# Tuning an antibody Fv against an HD domain-containing protein

The target was an HD domain-containing protein from Bacillota, or possibly one domain of it.

Target sequence: MNRVTQLQIELLKIIDAQDATIRRDETLDWERLHMASSARVAWLLALQRGVDPELAAAAAAVHDYGRIVTGKQPDHAEAGYLPVQEFLKNTGLFTAEEIAVIALAVKNHSSKTVVGTPVEEIVKDADVIDCYQYGLPFDRPEKKDRYEAWLRETTHAGAPA

Starting antibody: VH: EVQLQQSGAELVRPGASVKLSCTASGFTITFYLIHWVKQRPEQGLEWIGRILAPNGDAEYDPSFQGKATITADTSSNTAYLELSSLTSEDTAVYYCTRFDILRAKRRQYWGQGTSVTVSS VL: DIQMTQSPASLSASVGETVTITCRASGNGIINVAWYQQKQGKSPQLLVYNTDKLADGVPSRFSGSGSGTQYSLKINSLQPEDFGSYYCQHRYSGSDDTFGGGTKLEVK

In silico complex, binder last:
């Protein structure tokens, strides 16, 4: 069992411990679905882009950690930054370098108009792709821009380098 | 081109302090952990500690607590290692280093090392 | 307090030979090991990370393996440029990095 799968099992325990009756935003079932599928999208994007796929998938799996533990959408990216570091450390699966990269992607994933690290960009794209493929509309133009850029990248797969 | 350029050799007296520098080019230290490593003559490598530059968050091997102080200055793109209360055991080459873990295959960049000699 | 024992401390070998260097931890809790090569008068260089993954630019004659408390670096078909010192570094989740004592690989 790879460490992304082990991470997701530990994250399911965190999700299961949350009180659904006091959540203001997103159901716990959405959190389970989104963390699972967005991690798979991130893995595939990482392979296409020459980025470490475990690192990208782990970052995508935990990207909404701030909303998972608070039940609140506003500022959830920032709210996840410190707690996700402690969570990752406690799993026993990641080095300090890896935790720093993952946490930065968590912190910045809502800033879709900004270009960050390669892992950060994969998480932003995976988030947009996953949400749209579940049927959620683009509520900001930068999300549509990312989806359309991904479509162009995908339809030109195998084009001359 | 990614480079870590370290300050020049130091000859210092016992009991004094020294501050070594490690200046980055080709990247900003804001997003990377900078590590410091000690190597005494004819001896192996010892990890001293690391810093995440924007926060000033430094962590140390327990054996270097109180001996080493790691700091960074993002405006000059430079990390520092300060060694206090120098003894002959501090005579060593000191390296700074950073990892690149964002690509599918990892790299690590090392400074050229700074020689510190503690003698009367 | 976990100690890393690297063996052998020195090793003589000829070009074309296969050598194995080992690292053993005194206790559990290591998640992976990195391996480094250091040539005389030069900075160390990363060879292997996460126990068995080759760093960028490292030839395939190098391989790493291990789990738990036992880890190894294997060099198949030694080349003249492979002589020097080798260090393991054990890694823990989110914390301490500790080097083994080193192995000096010399030409026979």
């Amino acid at each position: 069992m790879n460490r992304v799968t082990q991470l997701q099992i530990e994250l399911l325990k965190i999700i299961d411990a949350q009180d659904a009756t006091i959540r203001r935003d997103e159901t716990l079932d959405w959190e389970r679905l989104h963390m699972a599928s967005s991690a798979r999208v991130a893995w595939l994007l990482a392979l296409q882009r020459g980025v470490d796929p475990e690192l990208a998938a782990a970052a995508a799996a935990v990207h909404d950690y701030g909303r998972i533990v608070t039940g609140k959408q506003p500022d959830h990216a920032e709210a996840g930054y410190l707690p996700v570091q402690e969570f990752l450390k406690n799993t026993g699966l990641f080095t300090a370098e890896e935790i720093a990269v993952i946490a930065l992607a968590v912190k910045n994933h809502s800033s879709k108009t900004v270009v960050g690290t390669p892992v950060e960009e994969i998480v932003k794209d995976a988030d947009v792709i996953d949400c749209y493929q579940y049927g959620l509309p683009f509520d900001r133009p930068e999300k549509k821009d990312r989806y359309e850029a991904w479509l162009r990248e995908t339809t030109h797969a195998g084009a001359p380098a | 081109e990614v480079q870590l350029q370290q300050s020049g050799a130091e000859l210092v007296r016992p009991g004094a302090s020294v501050k070594l520098s490690c200046t980055a080019s080709g990247f900003t230290i804001t997003f990377y952990l900078i590590h410091w490593v000690k190597q005494r003559p004819e001896q192996g490598l010892e990890w001293i500690g690391r810093i995440l530059a924007p926060n000033g968050d430094a962590e140390y091997d327990p054996s270097f607590q109180g001996k080493a102080t790691i700091t960074a200055d993002t405006s000059s793109n430079t990390a520092y290692l300060e060694l206090s209360s120098l003894t002959s055991e501090d005579t060593a080459v000191y390296y700074c280093t950073r990892f690149d873990i964002l690509r599918a295959k990892r790299r690590q960049y090392w400074g050229q090392g700074t020689s510190v000699t503690v003698s009367s | 307090d976990i100690q890393m024992t690297q063996s052998p401390a020195s090793l003589s070998a000829s070009v074309g030979e296969t050598v194995t260097i080992t690292c053993r931890a005194s206790g559990n809790g290591i998640i992976n090991v990195a391996w480094y090569q250091q040539k005389q008068g030069k900075s160390p260089q990363l060879l292997v990370y996460n126990t068995d993954k080759l760093a960028d630019g490292v030839p395939s004659r190098f391989s790493g393996s291990g789990s738990g408390t036992q880890y190894s670096l294997k060099i198949n078909s030694l080349q003249p440029e492979d002589f020097g010192s080798y260090y393991c570094q054990h890694r823990y989740s989110g914390s301490d990095d500790t080097f083994g004592g080193g192995t000096k690989l010399e030409v026979k």

Residues are numbered sequentially along each chain. All structures and outcomes here reflect how a structure prediction model saw the interface, and none was measured at the bench.

The site centered on a target helix bearing Ala96, Glu97, Glu98, Val101 and Leu104. Around it lay target loops at Gly50 to Asp52 and Gly92 to Thr95, and a nonpolar patch including Leu55, Pro118 and Val119. The starting antibody was the first running best.

## Trial 1

Changing heavy-chain Phe31 to Leu, Phe99 to Leu and Ile101 to Arg gave a design far inferior by the score. The phenylalanines had rested on target Leu104 and Glu97, and Ile101 on target Leu55, Glu97, Glu98 and Val101. No reliable pose emerged. Arginine may have suited that partly nonpolar surface poorly, despite the glutamates.

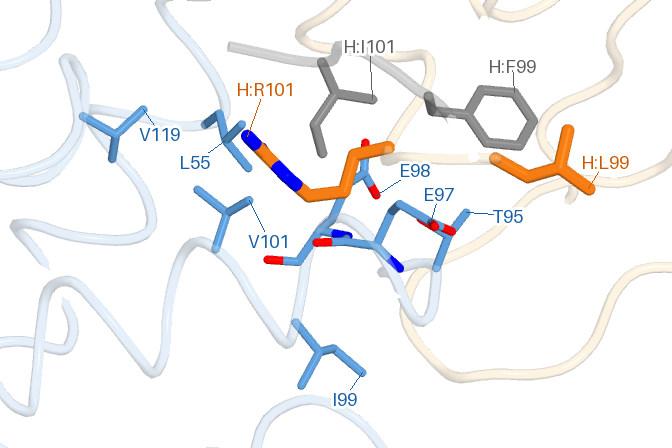
Heavy-chain Ile101 to Arg and Phe99 to Leu are overlaid on the earlier pose near target Leu55, Glu97 and Val101, with old side chains gray, new ones orange and target residues blue. In every panel, a dashed line is a polar contact in that particular model; the text follows the consensus of the predictions, so the two can differ.

## Trial 2

With heavy-chain Ala53 to Pro, Ala104 to Pro and Arg106 to Tyr, the score was far inferior. Ala53 had lacked steady contacts, but Ala104 had shared a backbone hydrogen bond with target Gly50, and Arg106 salt bridges with target Asp52 and Glu98. The variant's placement was uncertain. Proline, having no backbone NH, may have disturbed the Gly50 pairing.

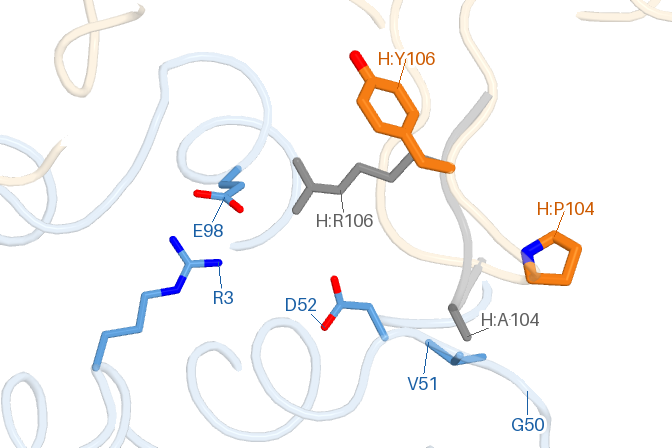
Heavy-chain Arg106 to Tyr and Ala104 to Pro are overlaid on the earlier pose near target Gly50, Asp52 and Glu98.

## Trial 3

Heavy-chain Leu52 to Tyr, Ile101 to Leu and Arg106 to Ser proved far inferior by the score. Leu52 had only grazed target Tyr81, so the reshaped packing at 101 and the removal of Arg106's charge were likelier causes, though no dependable pose confirmed this.

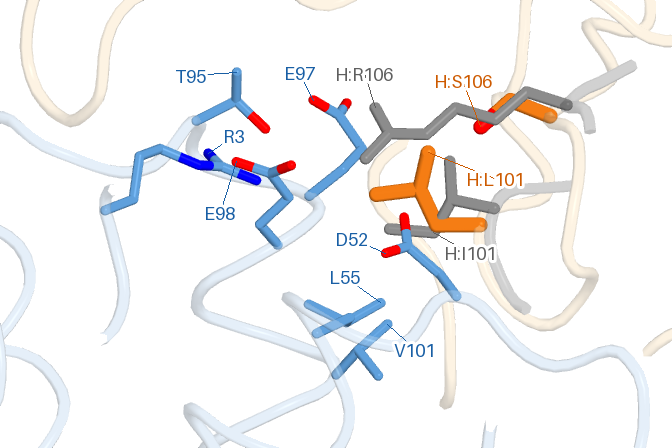
Heavy-chain Ile101 to Leu and Arg106 to Ser appear with target Asp52, Leu55, Glu98 and Val101.

## Trial 4

Substituting heavy-chain Phe99 to Val and Arg103 to Ser left the design plainly inferior by the score. Arg103 had merely brushed target Gly50 to Asp52, whereas Phe99 had lain against target Glu97. The pose was unresolved, but valine may have been too short to replace the ring.

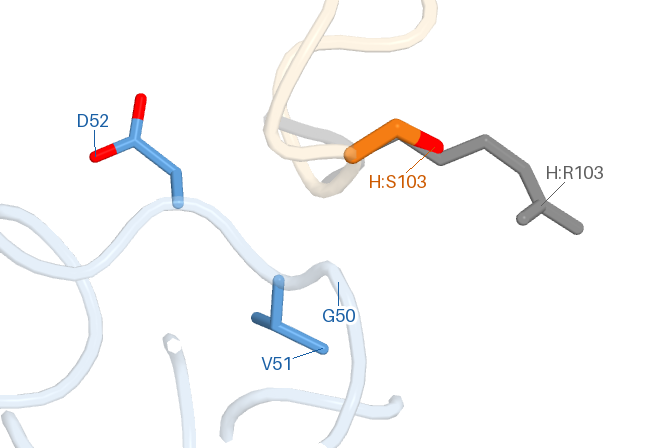
Heavy-chain Arg103 to Ser is shown beside target Gly50, Val51 and Asp52.

## Trial 5

Heavy-chain Tyr32 to Ser and Leu102 to Val, with light-chain Ile31 to Met, made a design far superior by the score. Leu102 had spread across target Val101, Thr117, Pro118 and Val119. Val102 kept Pro118 and gained a backbone hydrogen bond with target Asp52, perhaps because a shorter side chain let the loop settle closer.

Heavy-chain position 32 had no steady contact before or after, and light-chain Met31 gave up isoleucine's packing on target Phe94. Light-chain Ser93 also lost its packing on target Gly92, and light-chain Gly94 its backbone bond with target Phe94. No single substitution could be credited, and all three entered the running best.

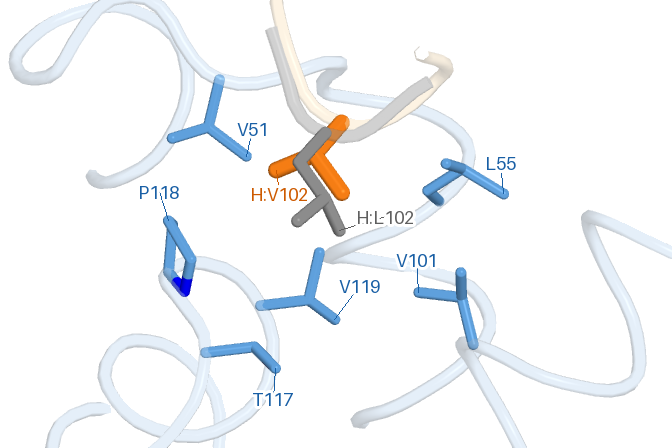
Heavy-chain Leu102 to Val is shown among target Val101, Thr117, Pro118 and Val119.

## Trial 6

Combining heavy-chain Phe31 to Met with light-chain Arg91 to Tyr and Ser93 to Lys was far inferior by the score. Arg91 had packed on target Thr95 and formed a salt bridge with target Glu97, which neutral tyrosine cannot do. Ser93 had made only faint contacts, and the ring on target Leu104 was gone too. No trustworthy pose resulted.

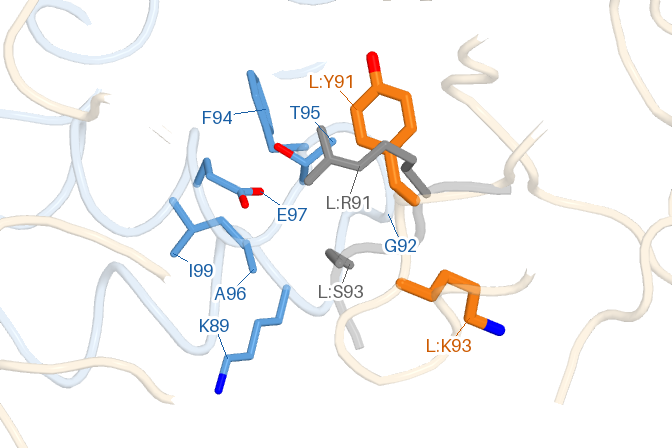
Light-chain Arg91 to Tyr and Ser93 to Lys are overlaid on the earlier pose near target Lys89, Thr95 and Glu97.

## Trial 7

Heavy-chain Leu52 to Gly and Val102 to Ser, plus light-chain Asn32 to Ser, came out far inferior by the score. The old residues had, respectively, skimmed target Ala100 and packed on target Pro118 and Thr95. Shrinking all three may have removed too much surface, though the variant could not be placed reliably.

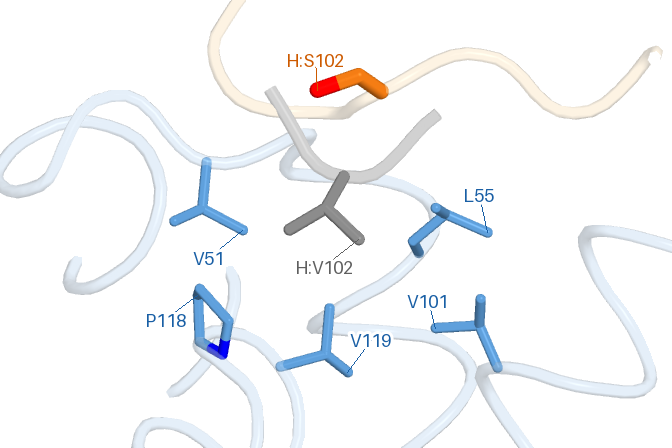
Heavy-chain Val102 to Ser is overlaid on the earlier pose near target Val101, Pro118 and Val119.

## Trial 8

After heavy-chain Phe31 to Leu and Val102 to Ile, with light-chain Arg91 to Leu, the score was plainly inferior. Ile102 kept the backbone bond with target Asp52 and covered more of the patch around target Pro118. However, Leu31 slipped off target Leu104, Leu91 lacked the salt bridge with target Glu97, and light-chain Asn50 lost its hydrogen bond to target Glu98. These losses apparently outweighed any added packing.

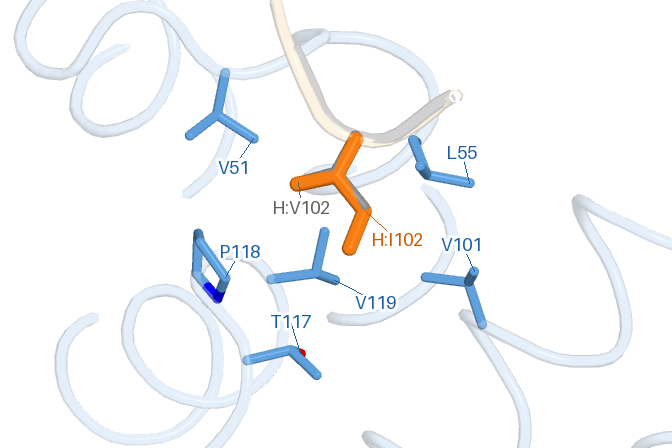
Heavy-chain Val102 to Ile appears with target Val101, Thr117, Pro118 and Val119.

## Trial 9

Heavy-chain Phe31 to Ile, joined by light-chain Ile30 to Ala and Ser93 to Asp, was far inferior by the score. Asp93 came to rest on target Lys89, Thr95 and Ile99. But Ile31 held no steady contact with target Leu104, Ala30 lost a slight touch on target Gly92 and Leu93, and heavy-chain His35 stopped packing on target Glu97. A looser hold on the helix was a plausible cause.

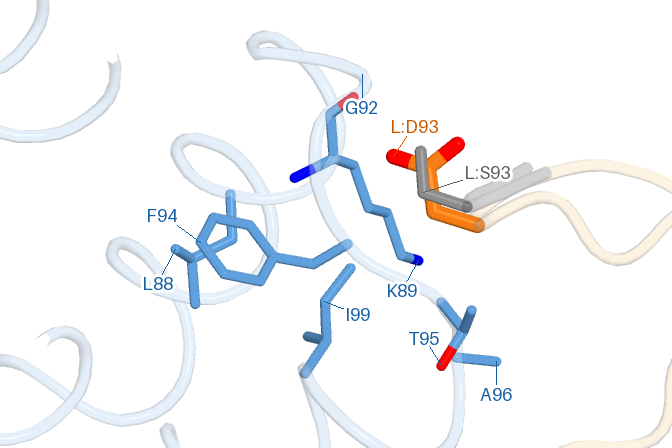
Light-chain Ser93 to Asp is shown near target Lys89, Thr95 and Ile99.

## Trial 10

The pair heavy-chain Phe99 to His and Arg106 to Tyr scored as far inferior. The old side chains had packed on target Glu97 and Glu98, with Arg106 also supplying salt bridges. Without a credible pose, the smaller, polar ring at 99 could not be separated from the lost charge at 106.

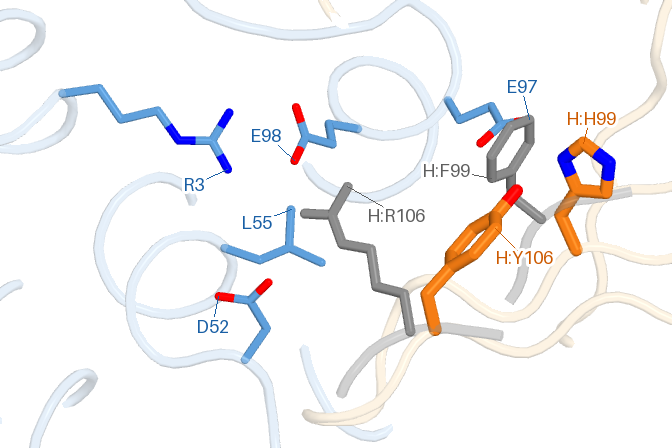
Heavy-chain Arg106 to Tyr and Phe99 to His appear with target Asp52, Glu97 and Glu98.

## Trial 11

Taking heavy-chain Leu33 to Tyr and Ala104 to Tyr produced a far inferior score. Leu33 had sat against target Ala96 and Glu97, and Ala104 backbone to backbone with target Gly50. The pose became uncertain, perhaps because one or both spots lacked room for a ring.

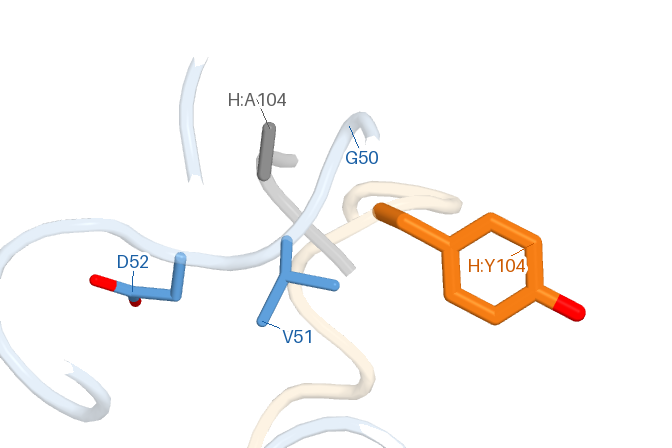
Heavy-chain Ala104 to Tyr is overlaid on the earlier pose beside target Gly50, Val51 and Asp52.

## Trial 12

Heavy-chain Arg103 to Leu with light-chain Arg91 to Tyr was far inferior by the score. Both removed positive charge facing an acidic site, and no firm pose was found. Arg103 had been peripheral, so losing Arg91's salt bridge with target Glu97 seemed the likelier cause.

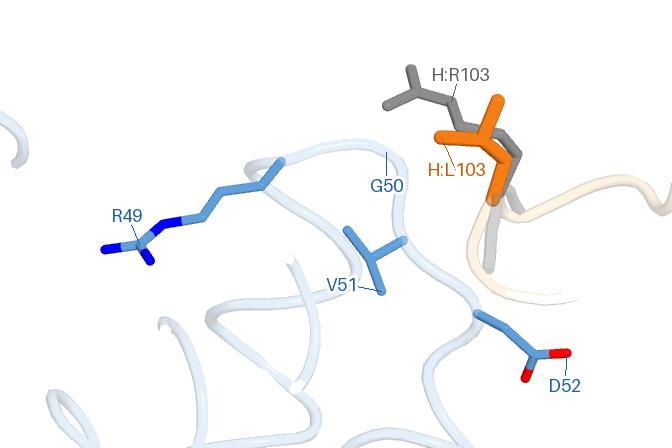
Heavy-chain Arg103 to Leu is shown beside target Arg49 through Asp52.

## Trial 13

For heavy-chain Phe99 to Asn and light-chain Ser93 to Tyr, the score was far inferior. Asparagine removed the ring on target Glu97, while tyrosine added bulk where serine had skirted target Lys89 and Phe94 to Ala96. Either could explain the lack of a settled pose.

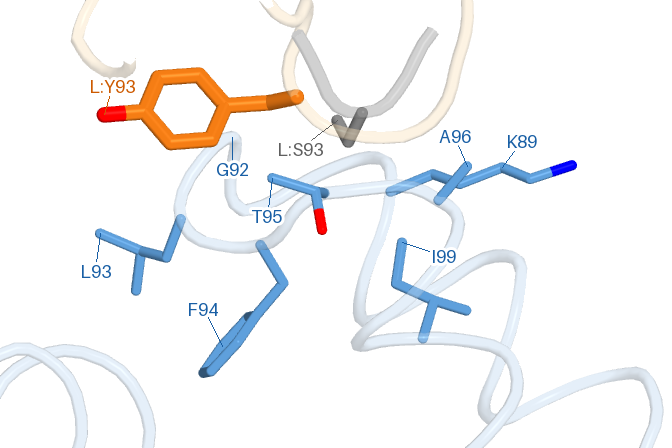
Light-chain Ser93 to Tyr appears with target Lys89, Phe94, Thr95 and Ala96.

## Trial 14

Heavy-chain Val102 to Asn and Arg106 to Trp, with light-chain Ser93 to Asp, were about level with the running best by the score. Asn102 stayed on target Pro118 and hydrogen-bonded to target Val119's backbone, while the backbone bond with target Asp52 passed to heavy-chain Arg103. Trp106 still packed on target Glu98, shedding both the salt bridges and the like-charge encounter with target Arg3. Asp93 met target Lys89, and heavy-chain Arg50 left target Ala96. Gains and losses seemingly balanced, and the substitutions were not kept.

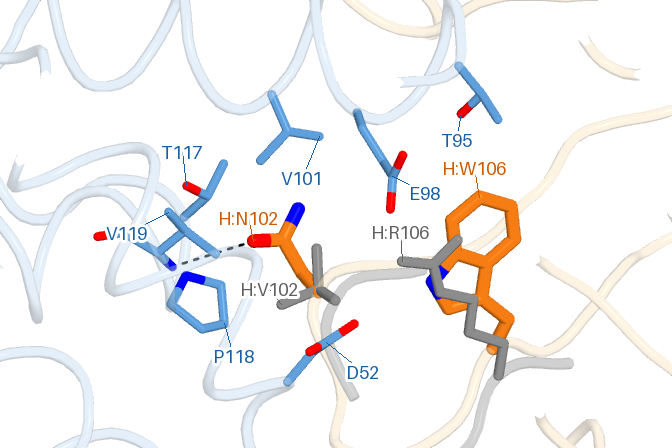
Heavy-chain Val102 to Asn and Arg106 to Trp appear with target Asp52, Glu98, Pro118 and Val119.

## Trial 15

With heavy-chain Arg103 to His and light-chain Ile30 to Leu and Lys53 to Asp, the design was far inferior by the score. His103 remained peripheral and Leu30 gained packing on target Leu93. Asp53 lost lysine's glancing contact with target Glu54, and target Glu98 lost both heavy-chain Arg106's packing and light-chain Asn50's hydrogen bond. Reversing a charge near these acids may have loosened the interface.

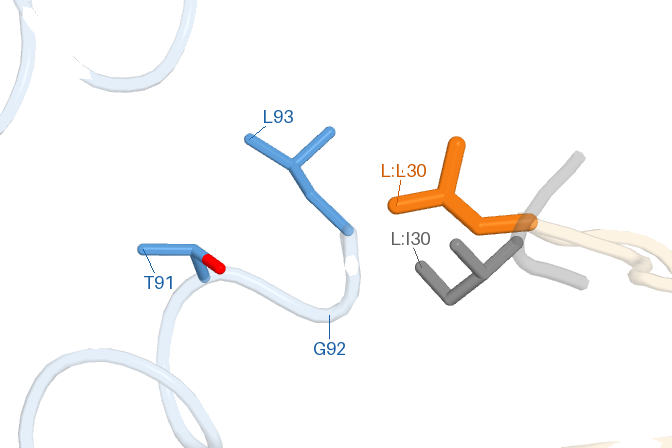
Light-chain Ile30 to Leu is shown beside target Thr91, Gly92 and Leu93.

## Trial 16

Heavy-chain Phe99 to Leu and Val102 to Leu yielded a far inferior score. The pose shifted, with Leu99 scarcely reaching target Glu97. Leu102 packed on target Val101 and Thr117, abandoning target Pro118 and the backbone bond with target Asp52. Heavy-chain His35's packing on Glu97 and light-chain Asn50's bond to target Glu98 also disappeared, suggesting that the disturbance had spread.

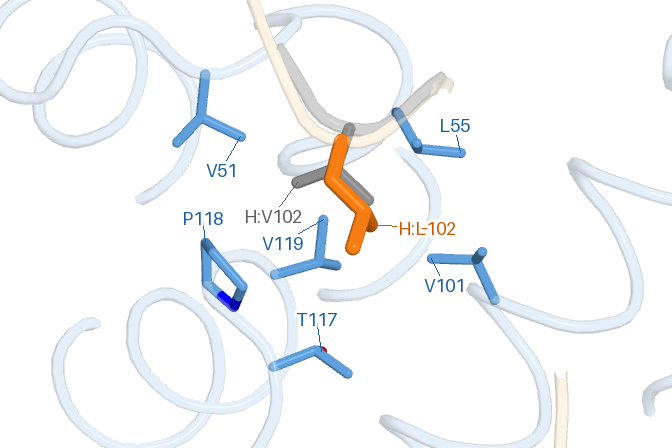
Heavy-chain Val102 to Leu appears among target Val101, Thr117 and Pro118.

## Trial 17

Light-chain Asn32 to His and Tyr92 to Ser were plainly superior by the score. His32 packed on target Thr95, as asparagine had. Tyr92 had only grazed target Phe94, whereas Ser92 formed a backbone hydrogen bond with target Ala96. Removing the ring may have let the backbone approach, though neither substitution was tested alone. Both were carried forward.

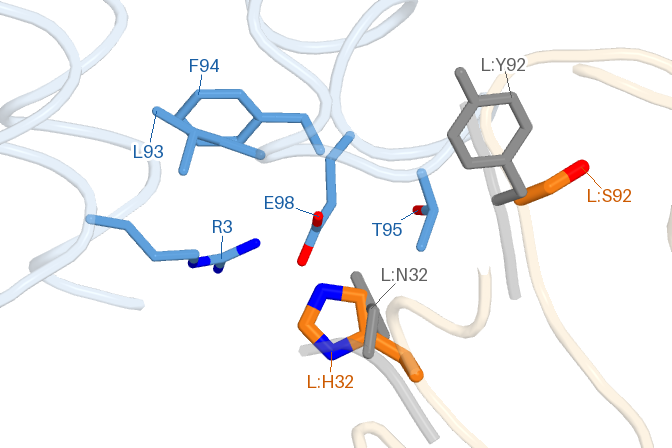
Light-chain Asn32 to His and Tyr92 to Ser appear with target Phe94, Thr95 and Glu98.

## What this target wants from a binder

The overall best came from trial 17 and was far superior to the start by the score, with a confidently predicted interface. It carried heavy-chain Ser32 and Val102 and light-chain Met31, His32 and Ser92.

Final antibody: VH: EVQLQQSGAELVRPGASVKLSCTASGFTITFSLIHWVKQRPEQGLEWIGRILAPNGDAEYDPSFQGKATITADTSSNTAYLELSSLTSEDTAVYYCTRFDIVRAKRRQYWGQGTSVTVSS VL: DIQMTQSPASLSASVGETVTITCRASGNGIMHVAWYQQKQGKSPQLLVYNTDKLADGVPSRFSGSGSGTQYSLKINSLQPEDFGSYYCQHRSSGSDDTFGGGTKLEVK

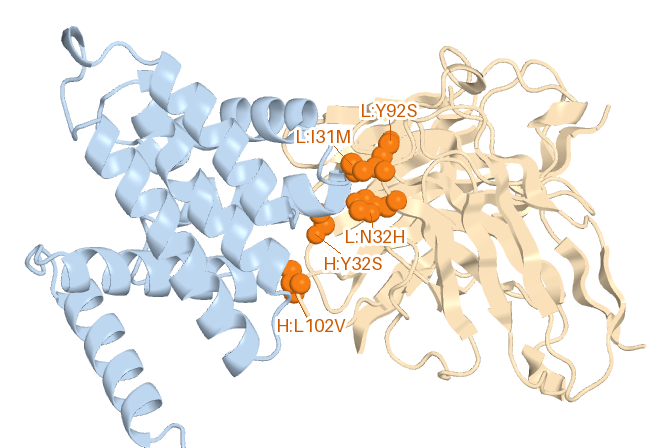
The final complex shows the target in pale blue and the binder in pale orange, with side chains that differ from the start as orange spheres.

The predictions favored enclosing target Glu97 with packing from heavy-chain Leu33, Phe99 and Ile101, a hydrogen bond from heavy-chain His35 and positive charge from light-chain Arg91. Target Glu98 took a hydrogen bond from light-chain Asn50 and a long side chain at heavy-chain 106, where arginine fitted but tryptophan was tolerated alongside other changes. Heavy-chain Phe31 supplied a ring for target Leu104.

At the edges, they favored compact residues with close backbone pairing: heavy-chain Val102 with target Asp52, heavy-chain Ala104 with target Gly50, and light-chain Ser92 with target Ala96.

The changes to avoid were replacing heavy-chain Phe31, Phe99 or Ile101, neutralizing light-chain Arg91, and putting proline or tyrosine at heavy-chain 104. Every variant containing one was inferior, although substitutions always came in groups, so each position's role remains an inference.